# Minibinder substitutions against a DUF1367 family protein

A phenylalanine at the very end of the target chain offers a binder both an aromatic ring to lean on and a backbone to hydrogen-bond with. It marks one edge of a largely hydrophobic site on a DUF1367 family protein from Burkholderiaceae.

Target sequence: MPDLSFVVFNPPGHGQPYLVPSSAFDIKSVERLRWKHGDVITSEFRKPRSGPHHRQVFGGLLRFVFEAQERFDTPEALRCFLTLNTSFCIECVDQATGQVLRFPRSWSYREMDETEFKQLKEELLPVILKEFFPHEGIDWLKASVNQQAFMDGLMSFF

Starting minibinder, 64 residues: SHAKMIRKHFDLLVKAGMPLDFILEYLVRKTPNVFDELDEKEQKESLKVLEEVKKEIEELKKKQ

All structures and binding outcomes here come from computation, not measurement.

Residues numbered above 100 belong to the target, and all substitutions are in the binder. On binder helix 1, K8, H9 and L12 gather around the terminal F158, with L12 also reaching L125. H9 and L13 meet M155, L13 also meets M151, and A16 rests on P126. M18, in the following loop, lies against L129 and F133. From helix 2, F22 and Y26 share M151, while R29 reaches the polar pair Q148 and D152.

Each mutant is built on, and compared with, the parent, meaning the best design so far.

## Mutant 1: L12P + M18L + Y26F

L12P + M18L + Y26F underperforms the parent in silico by a wide margin. No reliable bound arrangement emerges, so new contacts cannot be read. Proline probably distorts helix 1 where L12 meets target L125 and F158, but the loop side chain also becomes branched and Y26 loses its hydroxyl, so the cause is not isolated.

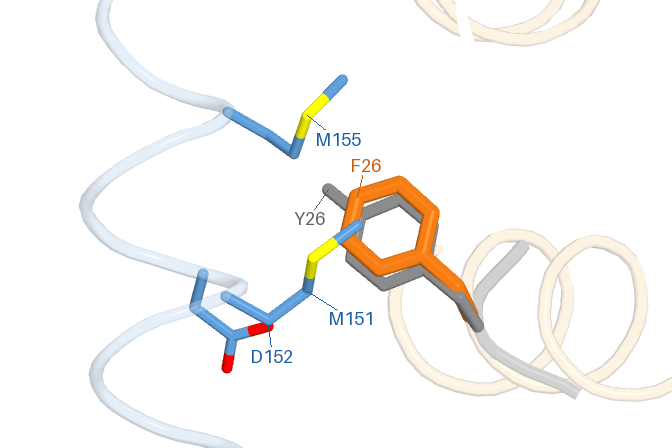
Y26F overlaid on the parent's pose, with the old side chain in gray, the new one in orange, and target M151, D152 and M155 in blue. Here and below, any dashes link polar atoms that lie close in one sampled model; only those that persist from model to model count as bonds in the text.

## Mutant 2: K8I

K8I comes out about level with the parent and is not kept. The lysine hydrogen-bonds to the backbone of target F158 and lies against that residue, whereas isoleucine only grazes it. The hydrogen bond therefore seems to contribute little.

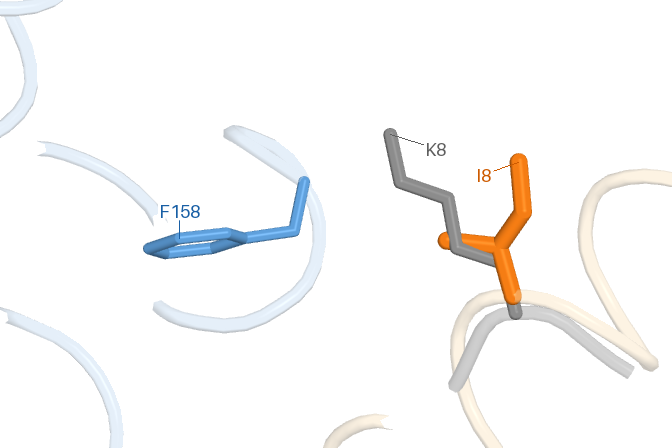
K8I beside target F158.

## Mutant 3: L12S + L13G

With L12S + L13G, the design greatly underperforms in silico. The parent's leucines cover target L125, F158, M151 and M155, and the mutant has no dependable placement. Serine and glycine remove hydrophobic bulk and are poorer helix formers, and either effect could explain the result.

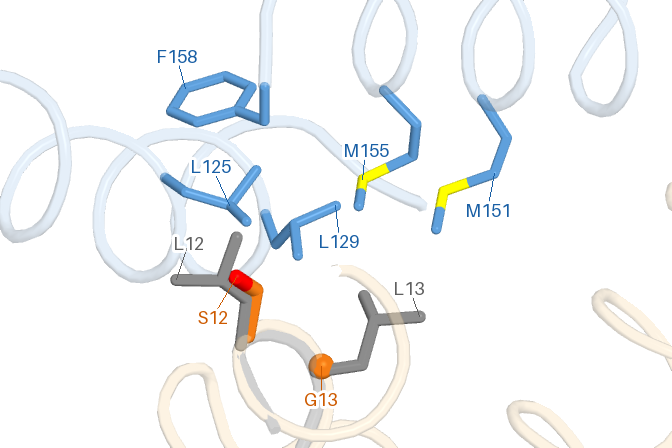
L12S + L13G overlaid on the parent's pose, with target L125, L129, M151, M155 and F158.

## Mutant 4: H9R + L13V

H9R + L13V also underperforms severely. In the parent, H9 hydrogen-bonds to the backbone of target M155, and L13 sits against M151 and M155. The mutant cannot be placed with confidence. A long, charged arginine may fit poorly against this nonpolar surface, and the shorter valine may not reach both methionines.

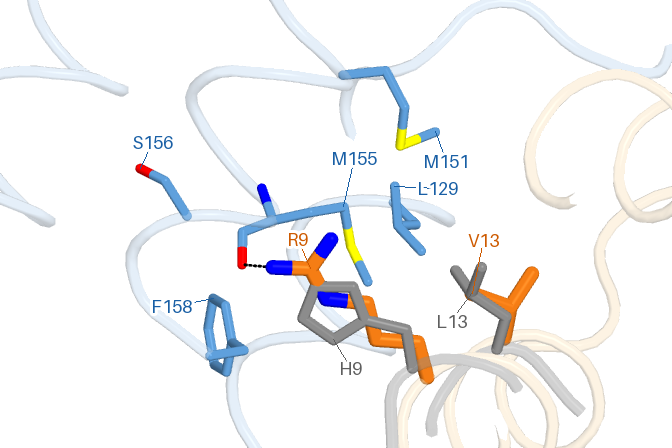
H9R + L13V near target M151, M155 and F158.

## Mutant 5: F22D + R29N + E37Q

F22D + R29N + E37Q outperforms the parent in silico, and all three substitutions carry forward. On helix 2, D22 keeps the phenylalanine's contact with target F133 but gives up M151. N29 loses the salt bridge to D152 and only brushes Q148, while position 37 has no lasting target contact in either form.

Elsewhere, binder M18 gains M151, A16 gains L125 as L12 loosens from it, and Y26 gains a backbone hydrogen bond with Q148. Removing bulk from helix 2 may let the binder settle differently, though no single substitution can take the credit.

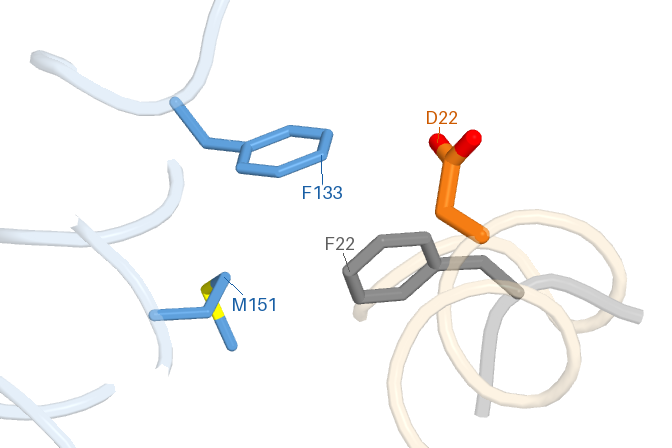
F22D with target F133 and M151.

## Mutant 6: K8M + A16K + M18S

Against the new parent, K8M + A16K + M18S underperforms heavily. No credible complex is predicted. Lysine puts length and charge where A16 fits against target L125 and P126, and serine is too short to replace M18 across L129, F133 and M151. These are likelier causes than losing the hydrogen bond from K8, which seemed dispensable in mutant 2.

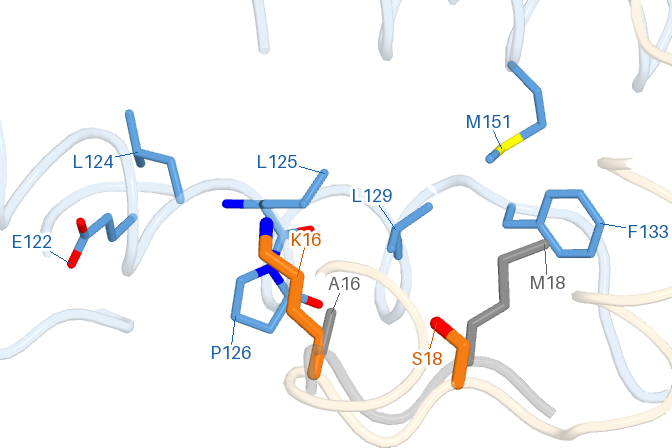
A16K + M18S overlaid on the parent's pose, with target L125, P126, L129, F133 and M151.

## Mutant 7: E25N + E42D

E25N + E42D outperforms in silico and becomes the parent. Position 25, on helix 2, only skims target Q148 before and after, and position 42, on helix 3, makes no persistent contact. The contacts do not explain the gain.

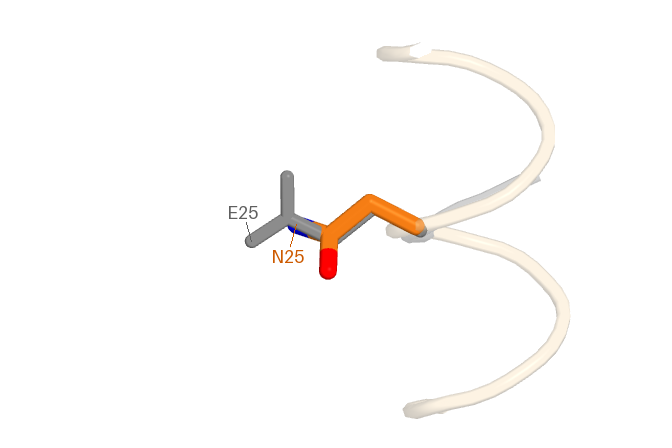
E25N, with no target residue close enough to draw.

## Mutant 8: L12F + D22R

The L12F + D22R mutant underperforms by a large margin. In the parent, L12 lightly touches target L125, M155 and F158, and D22 rests on F133. The mutant's position on the target is uncertain. Both replacements are larger and one reverses a charge, so crowding or electrostatics could be responsible.

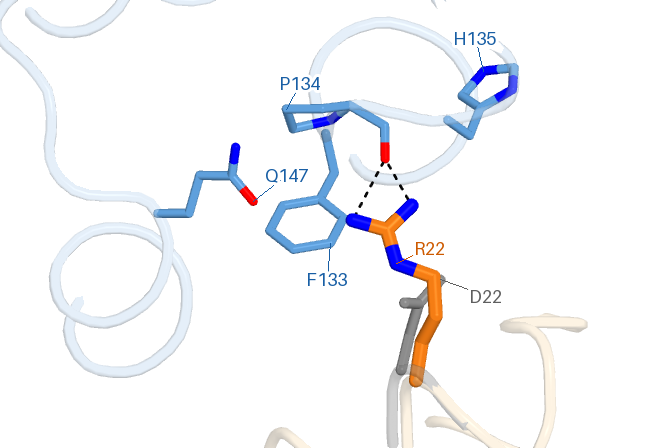
D22R near target F133, P134, H135 and Q147.

## Mutant 9: H9P + L12M + A16L

H9P + L12M + A16L strongly underperforms the parent. All three lie on helix 1, and no trustworthy binding mode remains. Proline replaces the histidine contacting target M155 and probably disturbs the helix, while leucine may be too large for the space A16 occupies beside P126. The effect of L12M cannot be separated from these.

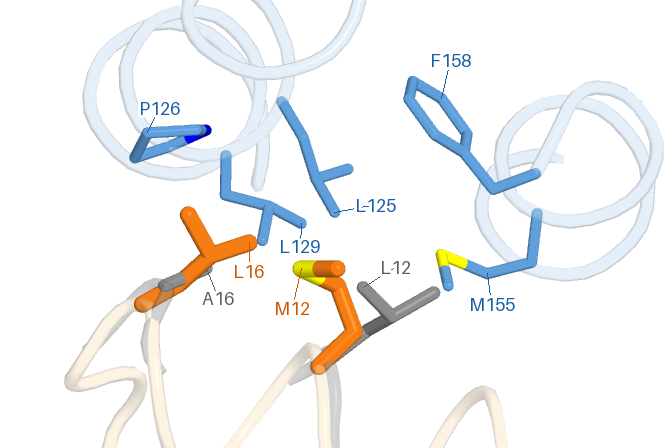
L12M + A16L overlaid on the parent's pose, with target L125, P126, L129, M155 and F158.

## Mutant 10: M18L + K30Y

In silico, M18L + K30Y underperforms sharply. Where the loop methionine spans target L129, F133 and M151, leucine reaches only F133. On helix 2, the parent's K30 forms a salt bridge with D152, which tyrosine replaces with simple packing. Binder Y26 also loses its packing against Q148 and its hydrogen bond to D152. Both the nonpolar and polar parts of the interface suffer, so either substitution may contribute.

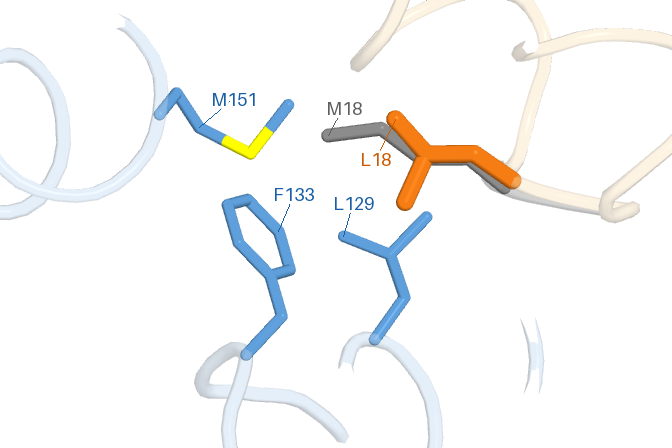
M18L with target L129, F133 and M151.

## Mutant 11: K30H

K30H underperforms the parent, though less severely than the preceding mutant. Histidine hydrogen-bonds to target D152 in place of the salt bridge. Binder Y26 loses its own hydrogen bond to D152, while N29 gains packing against Q148. Because histidine is mostly neutral, the result suggests that this aspartate is better paired with a positive charge.

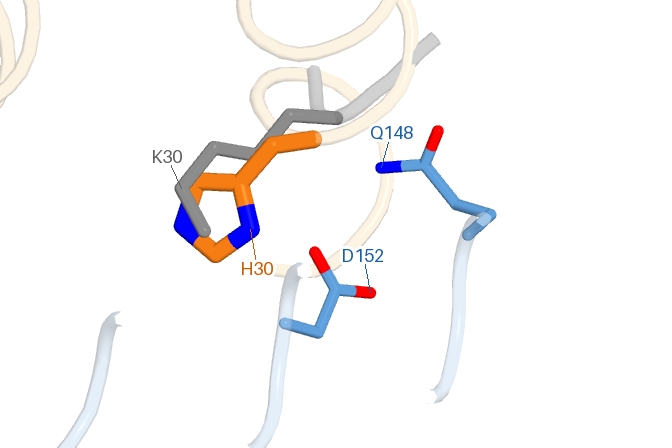
K30H beside target Q148 and D152.

## Mutant 12: Y26I

Y26I alone is enough to make the design greatly underperform. The parent's tyrosine lies against target Q148, M151, D152 and M155, with a backbone hydrogen bond to Q148 and a further hydrogen bond to D152. With isoleucine, no convincing docked structure appears. A short, β-branched side chain probably cannot cover the same stretch of target helix.

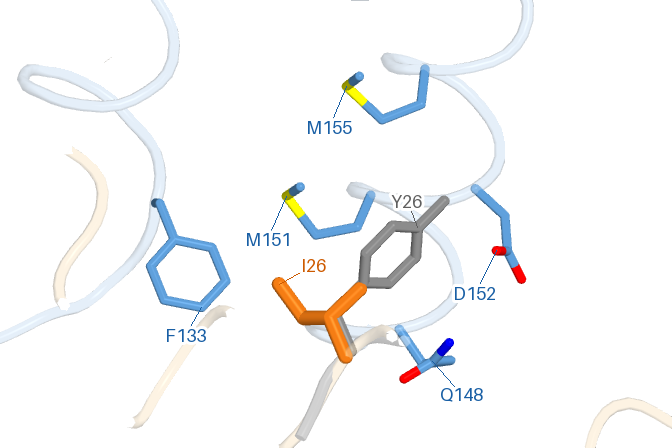
Y26I overlaid on the parent's pose, with target F133, Q148, M151, D152 and M155.

## Mutant 13: M18R

M18R underperforms in silico, again by a wide margin. Arginine keeps target F133 but loses L129 and M151. The losses spread: binder L13 leaves M151, D22 leaves F133, and Y26 loses its backbone hydrogen bond with Q148. A flexible, uncharged methionine appears to suit this hydrophobic patch and to help seat both flanking helices.

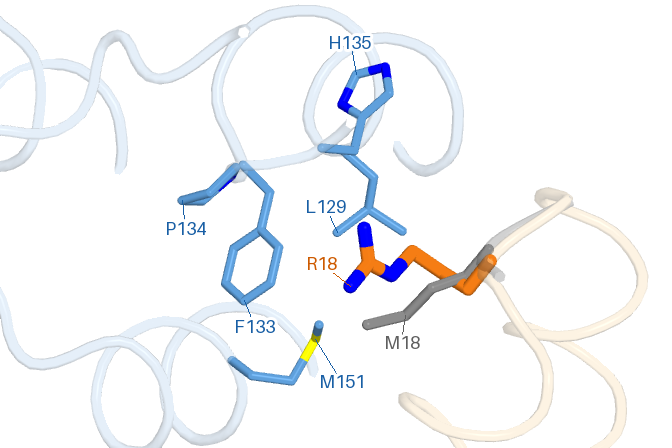
M18R among target L129, F133, P134, H135 and M151.

## Mutant 14: Y26V

With Y26V, the binder heavily underperforms the parent. Valine retains the backbone hydrogen bond with target Q148, but its packing shrinks to M151. Binder L13 loses M151, M18 loses L129, and the salt bridge from K30 to D152 disappears, although N29 gains contact with Q148. Together with Y26I, this points to a need for the tyrosine's size and reach.

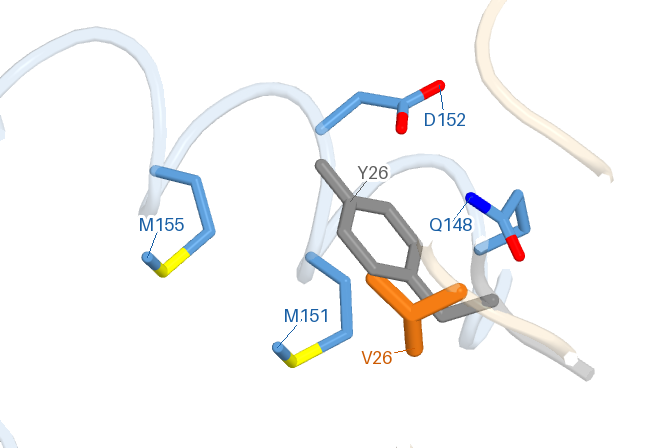
Y26V with target Q148, M151, D152 and M155.

## Mutant 15: P32A

P32A outperforms the parent in silico and is carried forward. Neither residue at this helix 2 position holds a contact with the target, and Y26 actually loses its hydrogen bond to D152, so the contacts do not account for the gain. Alanine restores a backbone NH and may steady the helix that presents Y26 and K30.

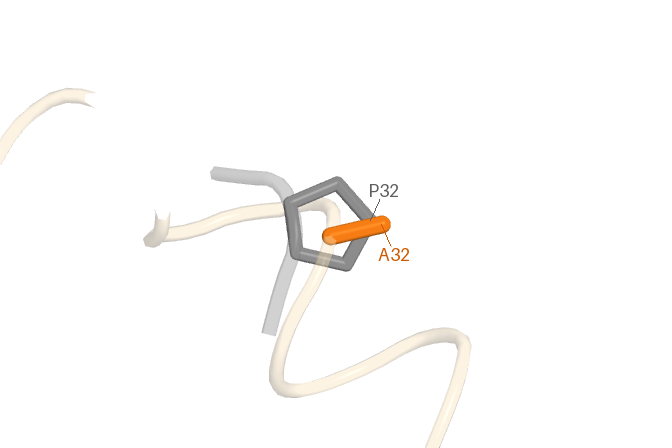
P32A, with no target residue near enough to show.

## Mutant 16: K63A

K63A performs about the same as the parent, which is retained. The position lies at the end of helix 3, and neither lysine nor alanine engages the target, consistent with the neutral result.

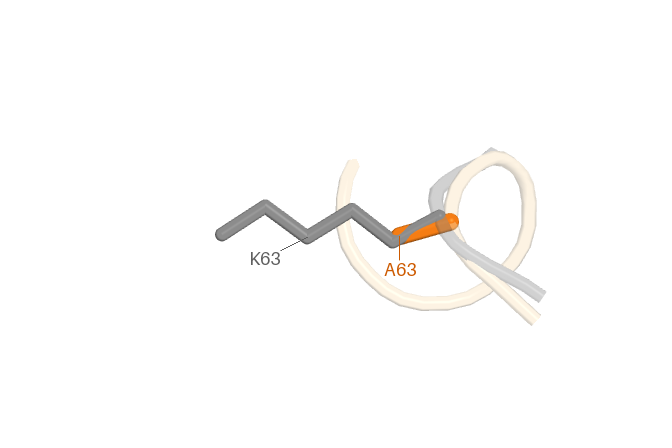
K63A, with no target residue within drawing distance.

## Mutant 17: H9R + L13M

H9R + L13M underperforms drastically in silico. The parent's H9 contacts target M155 and its L13 contacts M151 and M155, while the mutant has no reliable placement. H9R also appears in mutant 4, which makes arginine a suspect, but L13 changes both times and could equally be responsible.

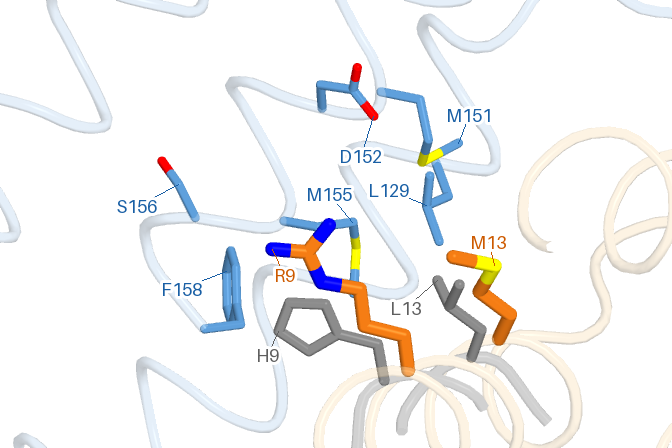
H9R + L13M near target M151, D152, M155 and F158.

## The final design

The best design is mutant 15, which carries F22D + E25N + R29N + P32A + E37Q + E42D. It far outperforms the starting binder in silico, and its interface is predicted with confidence.

Final sequence: SHAKMIRKHFDLLVKAGMPLDDILNYLVNKTANVFDQLDEKDQKESLKVLEEVKKEIEELKKKQ

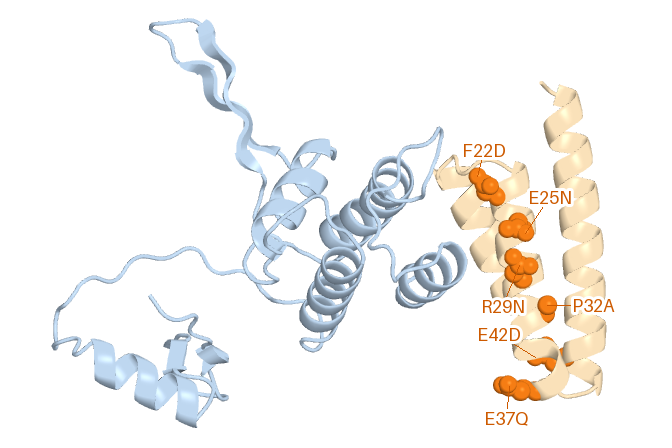
The final complex, with the target in pale blue, the binder in pale orange, and side chains that differ from the start as orange spheres.

## What this target wants from a binder

The predictions favor a methionine at binder position 18, spanning target L129, F133 and M151, and a tyrosine at 26, covering Q148, M151, D152 and M155. They also favor lysine at 30 as a charged partner for D152. Single substitutions support each of these preferences.

On helix 1, the favored pattern is H9 against M155, L13 against M151 and M155, and a small A16 against L125 and P126, with leucine retained at 12. This evidence is less direct, because these positions change only in combination. K8 hydrogen-bonds to F158 but appears replaceable. On helix 2, the compact polar residues D22 and N29 suit F133 and Q148 respectively, though they arrive together. Alanine is preferred to proline at 32 even without target contact.

The predictions argue against arginine at 18, short branched side chains at 26 and histidine at 30. More tentatively, they disfavor prolines in helix 1, stripping its leucines, shortening the side chain at 18, and adding bulk at 16 or 22.